Designing an antibody against an Lrp/AsnC family regulator

Our target is an Lrp/AsnC family transcriptional regulator from Eubacteriales: MEVFLEVTMQHKKYHAGFMDKMRQQPEVTSCYQVEGEYDFLVKADVTSEKELEKLERSVRKINGVCSVQPVYALQEII

We start from this antibody Fv: VH: QVQLQESGPGLVKPSETLSLTCTVSGSSLTKISIHWVRQPPGKGLEGLGVIRGSGVTYYNSALMSRVTISKDNSKSQVSLKMSSLTAADTAVYYCARFQPGRGGDVWGQGTTVTVSS VL: DIQMTQSPSSLSASLGDRVTISCSASQGIRDYLNWYQQKPDGTVKLLIYYADRLYSGVPSRFSGSGSGTDYTLTISSLQPEDIATYYCQQSLLPLRTFGGGTKLEIK

Co-folded model of the target and the binder:
Amino acid sequence: MEVFLEVTMQHKKYHAGFMDKMRQQPEVTSCYQVEGEYDFLVKADVTSEKELEKLERSVRKINGVCSVQPVYALQEII
Amino acid sequence: QVQLQESGPGLVKPSETLSLTCTVSGSSLTKISIHWVRQPPGKGLEGLGVIRGSGVTYYNSALMSRVTISKDNSKSQVSLKMSSLTAADTAVYYCARFQPGRGGDVWGQGTTVTVSS
Amino acid sequence: DIQMTQSPSSLSASLGDRVTISCSASQGIRDYLNWYQQKPDGTVKLLIYYADRLYSGVPSRFSGSGSGTDYTLTISSLQPEDIATYYCQQSLLPLRTFGGGTKLEIK
Repeated sequence: MEVFLEVTMQHKKYHAGFMDKMRQQPEVTSCYQVEGEYDFLVKADVTSEKELEKLERSVRKINGVCSVQPVYALQEII
Repeated sequence: QVQLQESGPGLVKPSETLSLTCTVSGSSLTKISIHWVRQPPGKGLEGLGVIRGSGVTYYNSALMSRVTISKDNSKSQVSLKMSSLTAADTAVYYCARFQPGRGGDVWGQGTTVTVSS
Repeated sequence: DIQMTQSPSSLSASLGDRVTISCSASQGIRDYLNWYQQKPDGTVKLLIYYADRLYSGVPSRFSGSGSGTDYTLTISSLQPEDIATYYCQQSLLPLRTFGGGTKLEIK
């Protein structure tokens, strides 16, 4: 199943390390640095609720991560 | 430092529409989520809804037919409108900043609204 | 909407007691759980987020635990300033919902 994580960082000095960690996560299929309320939008493909919970915990532990909010897509329009 | 302050009428009549404003300083409204939370006398906290930095809103399902949250980014103001007021809507109304996936770490002082004839 | 159920609704304890407050969610919330303290004057403060993380400036006698649907707030040694009402809140969904509250008194 696809899930999106909105990630906010404590400081921009942690951005490079976060991006490196995302490149190493096999469940992560895309990671976008964005403007607005959060700093990164992480797209992941997970096979279970348990795998999702593990991913969320690992992302929350990454140095400089301030917050993580999961968001589910209701519908893919295109 | 993000700071929030609620404003609006203290007394409103039944069946009328409540209009409250949350004035935000210390951040652009495009970068934060603002939640409205109320507390009737002697009762618990009740979330009414949220407007996100993007402008997307989410509402308490029990109240969504009567509640509208909007914002004006240029004025740094978030509005709550609630129609068809009854005595049950008497409460202290708060606005609060919640970080994504986390709790509210910045709260306004609250504004008391009494619905009475 | 996710319903949050707190127990007990009120609690009386002695200074120095270990106090626990329970919170149950209507579905699994994957540790997206906050605890708040509301003082008698109405001031609301965040205590714990992500189920077990202490917010900045919160005394270490406060702790959180739990997983899935069931979560607990613990005060290891009750102090006079801990007289308050405590609320849990889920943050899994953008629409936050609160528990009914637990009023804590000193006997």

The site spans helices, strands and loops. Heavy S33, R52 and G53 gather around target E37, while the heavy CDR3 loop meets the strand carrying target C66 to Q69. The light chain reaches that strand too, and covers the charged helical face bearing target E56 and R60.

Antibody residues are marked heavy or light and numbered sequentially along each chain; unmarked residues are the target's. Every structure and outcome here is computed, not measured.

Variant 1. We begin with heavy F98N and heavy G103D, which together are predicted to boost binding. The phenylalanine only grazes E37, and neither new residue holds a steady target contact. Around them, heavy P100 and G101 let go of the strand, heavy Q99 gains a hydrogen bond to S67, and heavy R102 finds Q10 and a salt bridge with D39. The benefit may come from reshaping the loop, though we cannot credit either change alone. Both enter the running best.

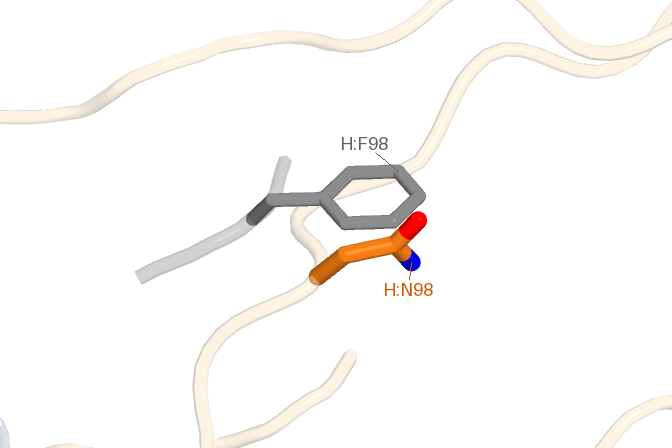
Heavy F98N appears with the old side chain gray and the new one orange; target residues, blue in close-ups, are too distant to draw here. These views use one predicted model apiece and draw its polar contacts as dashes; the text counts only contacts that most of the models share.

Variant 2. For light Y50W, the affinity prediction is an improvement over the running best. In light CDR2, tyrosine rests against R60 and hydrogen-bonds to the V68 backbone. Tryptophan gives up that bond but lies across R60, C66, S67 and V68, while light Y32 gains packing with R60 and V68. The larger ring plausibly fills the space between helix and strand better. We carry it forward.

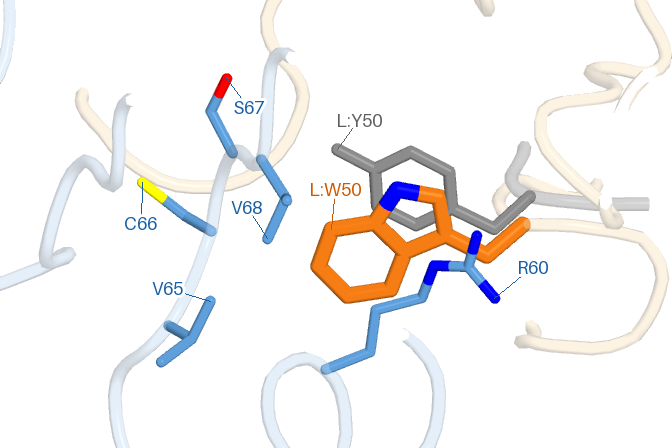
Light Y50W is shown with target R60 and V65 through V68.

Variant 3. With light R30D included, the binder is expected to fall far short of the running best. This CDR1 arginine stretches along E49, L52, E53 and E56, forming a salt bridge with E56. The aspartate variant cannot be placed reliably, so its contacts are unknown, but a short, negative side chain would probably be repelled by this acidic patch.

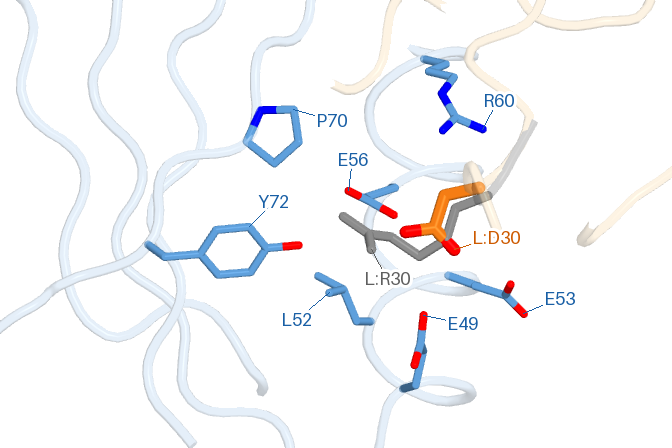
Light R30D is laid onto the earlier design's pose, near target E49, L52, E53 and E56.

Variant 4. In this binder, heavy I32L leaves predicted binding about the same. Either side chain at this CDR1 position only brushes E37, so swapping such similar residues probably matters little. Heavy Q99 regains a hydrogen bond to S67 without evident benefit. We keep isoleucine.

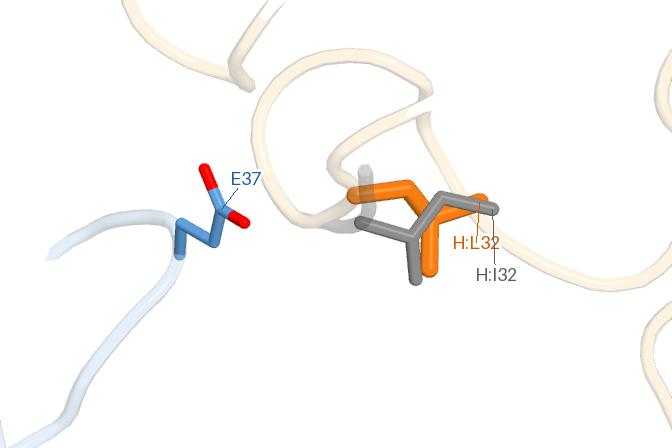
Heavy I32L is shown beside target E37.

Variant 5. For heavy R102S, computed affinity shows no real departure from the running best. Arginine, in CDR3, lies against Q10 and pairs with D39; serine instead settles against C66, as does heavy Q99. The salt bridge therefore looks dispensable, though we retain arginine.

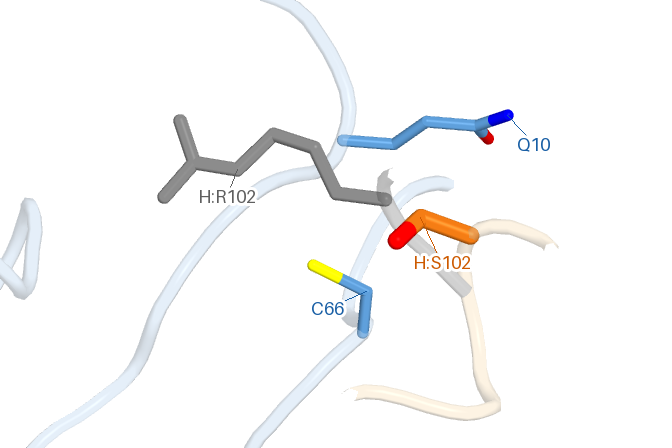
Heavy R102S is shown with target Q10 and C66, the old binder laid onto the new pose.

Variant 6. With heavy I32L and light W50Y included, the binder is predicted to underperform the running best. Heavy L32 again just skims E37. Light Y50 recovers its bond to the V68 backbone but loses tryptophan's packing along the strand. Since the heavy change is neutral alone, the tyrosine is the likely cause.

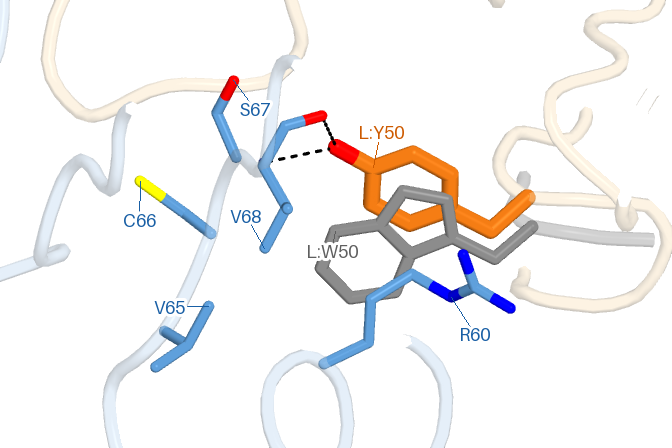
Light W50Y is shown with target R60 and V65 through V68.

Variant 7. Here light R30W sharply reduces modelled binding. Tryptophan still covers L52, E53 and E56, keeps the backbone bond to R60, and reaches P70. But it loses arginine's contact with E49 and the salt bridge to E56. Taken with the aspartate result, this suggests that the patch wants positive charge, and that bulk is no substitute.

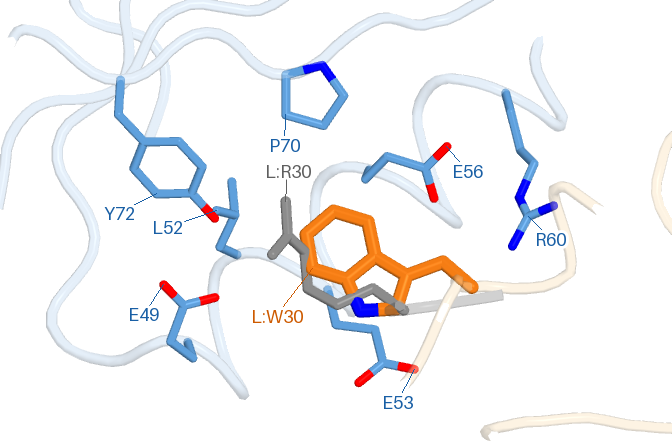
Light R30W is shown among target E49, L52, E53, E56, R60 and P70.

Variant 8. For heavy G101S with light L92Y, the affinity prediction is a steep decline from the running best. Both sit in CDR3 loops: heavy G101 hardly meets Q10 and C66, while light L92 bonds through its backbone to Q69. No dependable arrangement emerges for the new complex, so contacts cannot explain the loss or divide it between the changes.

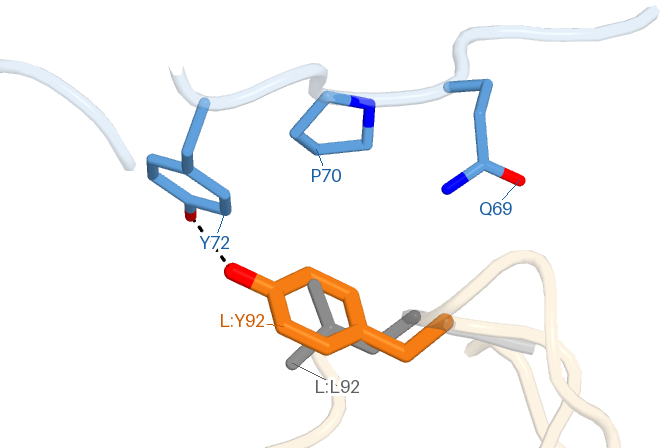
Light L92Y is shown with target Q69, P70 and Y72.

Variant 9. As long as it carries light D31Y and light L92Y, the binder is expected to trail the running best. Light D31 only grazes R57 and R60, whereas its replacement leans on E53 and R57. Light Y92 keeps the backbone bond to Q69 and adds a hydrogen bond to Y72. Notice that contacts grow while the prediction worsens; they do not explain this result.

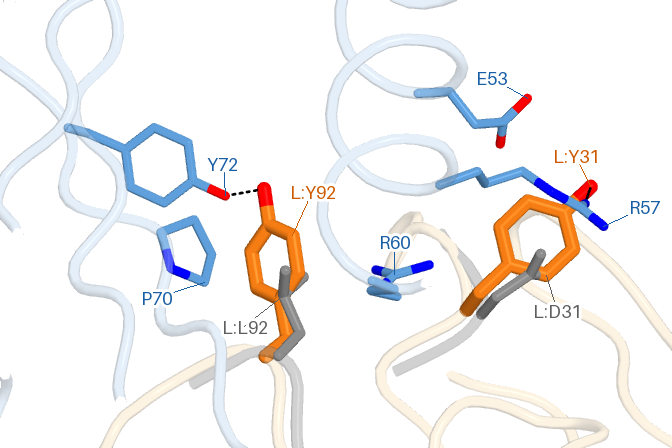
Light D31Y and light L92Y are shown with target E53, R57, R60, P70 and Y72.

Variant 10. In this binder, heavy R102L reduces predicted binding. Leucine stays against Q10 but cannot pair with D39, and light R30 and light Y32 lose contacts with R60. Serine also lacks the salt bridge, at no cost, so the trouble may be a hydrophobic side chain in polar surroundings.

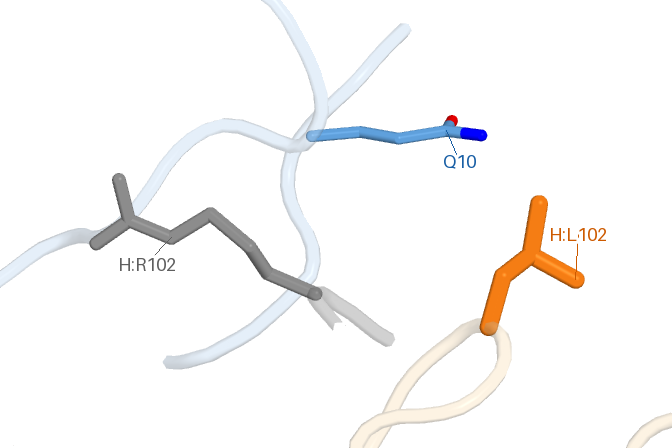
Heavy R102L is shown with target Q10, the old binder laid onto the new pose.

Variant 11. For heavy G101L with light P94L, computed affinity declines from the running best. Heavy L101 turns glycine's faint contacts into a backbone bond to Q10 and packing against C66. Light L94 rests on Q69 just as proline does. The contacts reveal no penalty; perhaps losing glycine's flexibility or proline's rigidity strains a CDR3 loop.

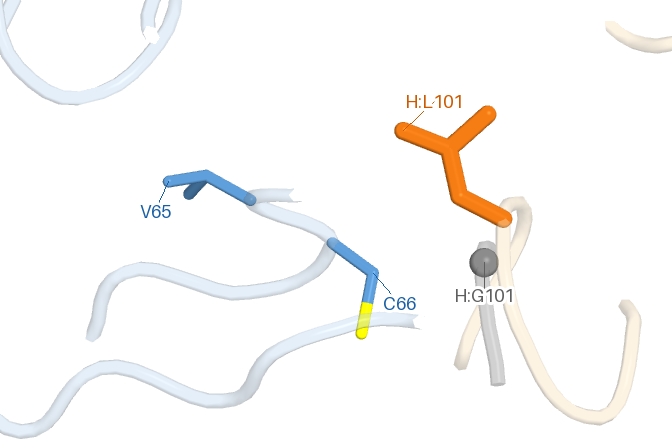
Heavy G101L is shown beside target V65 and C66.

Variant 12. With heavy R102K, the binder is expected to track the running best closely. Lysine keeps the charge but gives up the D39 salt bridge, only skimming T8, M9, Q10 and C66. Alongside serine and leucine, this suggests that polarity matters more here than any particular contact. Arginine stays.

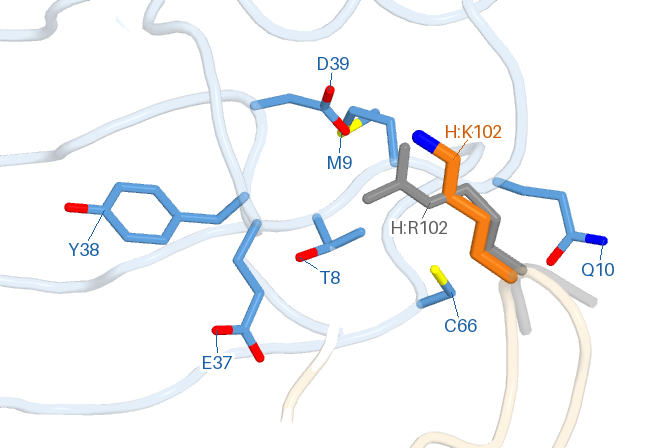
Heavy R102K is shown with target T8, M9, Q10, D39 and C66.

Variant 13. Together, heavy K31R and light L93E leave modelled binding essentially unaltered. Before and after, the heavy CDR1 position merely brushes G36 and E37, and the light CDR3 position brushes Q69. Both seem peripheral, and we keep neither change.

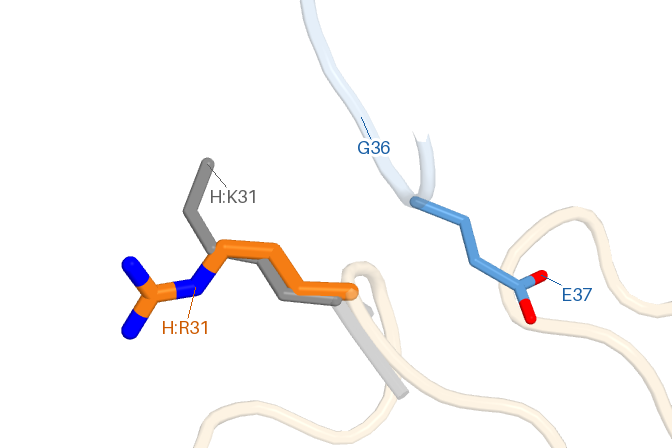
Heavy K31R is shown beside target G36 and E37.

Variant 14. For light W50V, predicted affinity drops below the running best. Valine still touches R60 but loses C66, S67 and V68, and light Y32 comes away from R60 and V68. Light D31 gains a salt bridge to R60 but also sits near the like-charged E53. As with tyrosine, a smaller side chain seems to cover the strand less well.

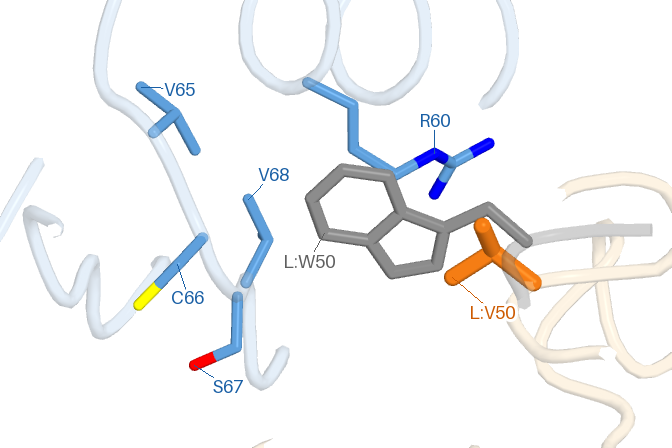
Light W50V is shown with target R60 and V65 through V68.

Variant 15. With light Y32F and light S91I included, the binder is predicted to underperform the running best by a wide margin. Phenylalanine retains packing with E56, V68 and P70, but loses the hydrogen bond to E56 and the contact with R60. Light position 91 scarcely meets Q69 either way. The missing hydroxyl is a plausible cause, but the bulkier isoleucine could also disturb its loop.

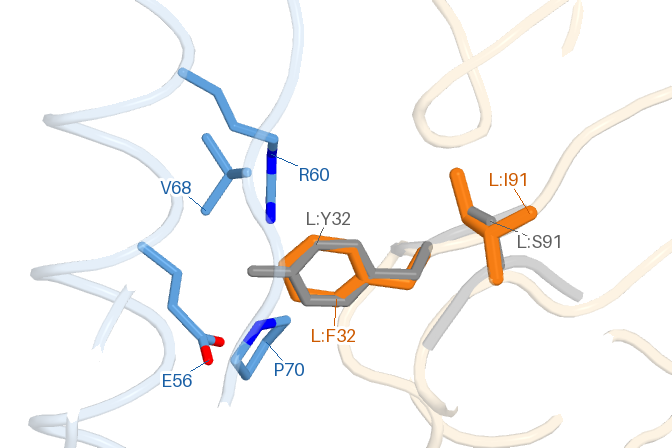
Light Y32F and light S91I are shown with target E56, R60, V68 and P70.

Variant 16. In this binder, light L92Q greatly reduces predicted binding. The backbone bond to Q69 survives, so the contacts leave the loss unexplained. Leucine's hydrophobic side chain may support the loop in a way glutamine cannot.

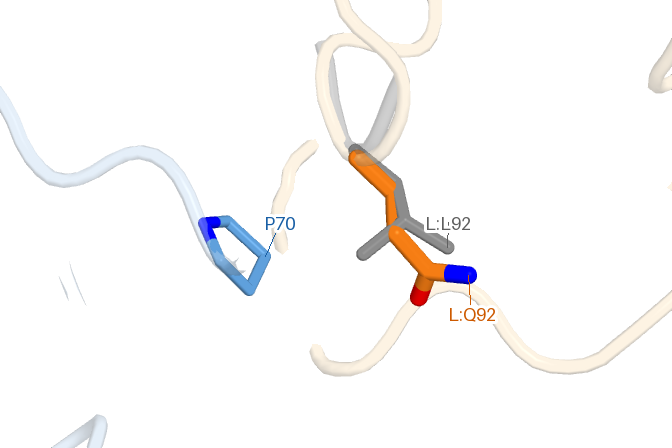
Light L92Q is shown beside target P70.

Our best design overall carries heavy F98N, heavy G103D and light Y50W. Its interface is modelled with confidence, and it is predicted to bind far better than the start. Here is its sequence: VH: QVQLQESGPGLVKPSETLSLTCTVSGSSLTKISIHWVRQPPGKGLEGLGVIRGSGVTYYNSALMSRVTISKDNSKSQVSLKMSSLTAADTAVYYCARNQPGRDGDVWGQGTTVTVSS VL: DIQMTQSPSSLSASLGDRVTISCSASQGIRDYLNWYQQKPDGTVKLLIYWADRLYSGVPSRFSGSGSGTDYTLTISSLQPEDIATYYCQQSLLPLRTFGGGTKLEIK

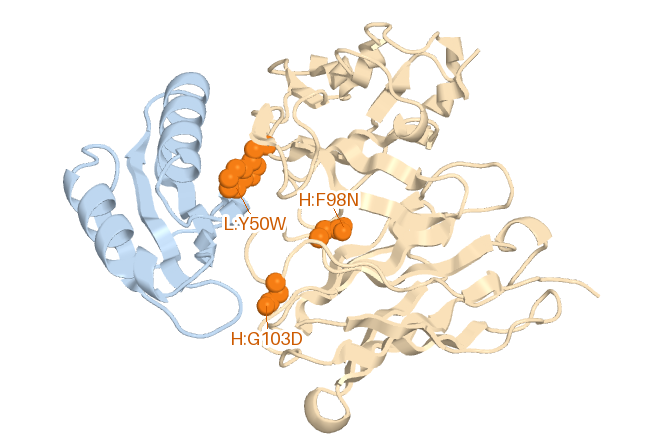
The whole final complex shows the target pale blue and the binder pale orange, with side chains that differ from the start as orange spheres.

So what does this target want? The predictions favor a light chain spanning helix and strand: a long, positive arginine at light 30 against the acidic patch, a broad tryptophan at light 50 between R60 and V68, and leucine at light 92 beside Q69. Light Y32, bonded to E56, also looks worth keeping, though that evidence comes from paired changes.

On the heavy chain, they favor the pair N98 and D103, and a polar residue at 102. Heavy S33, R52 and G53 hold target E37 in the model, but their importance is untested. The predictions argue against acidic or aromatic replacements at light 30, smaller side chains at light 50, glutamine at light 92 and leucine at heavy 102, and against assuming that added contacts make a better binder.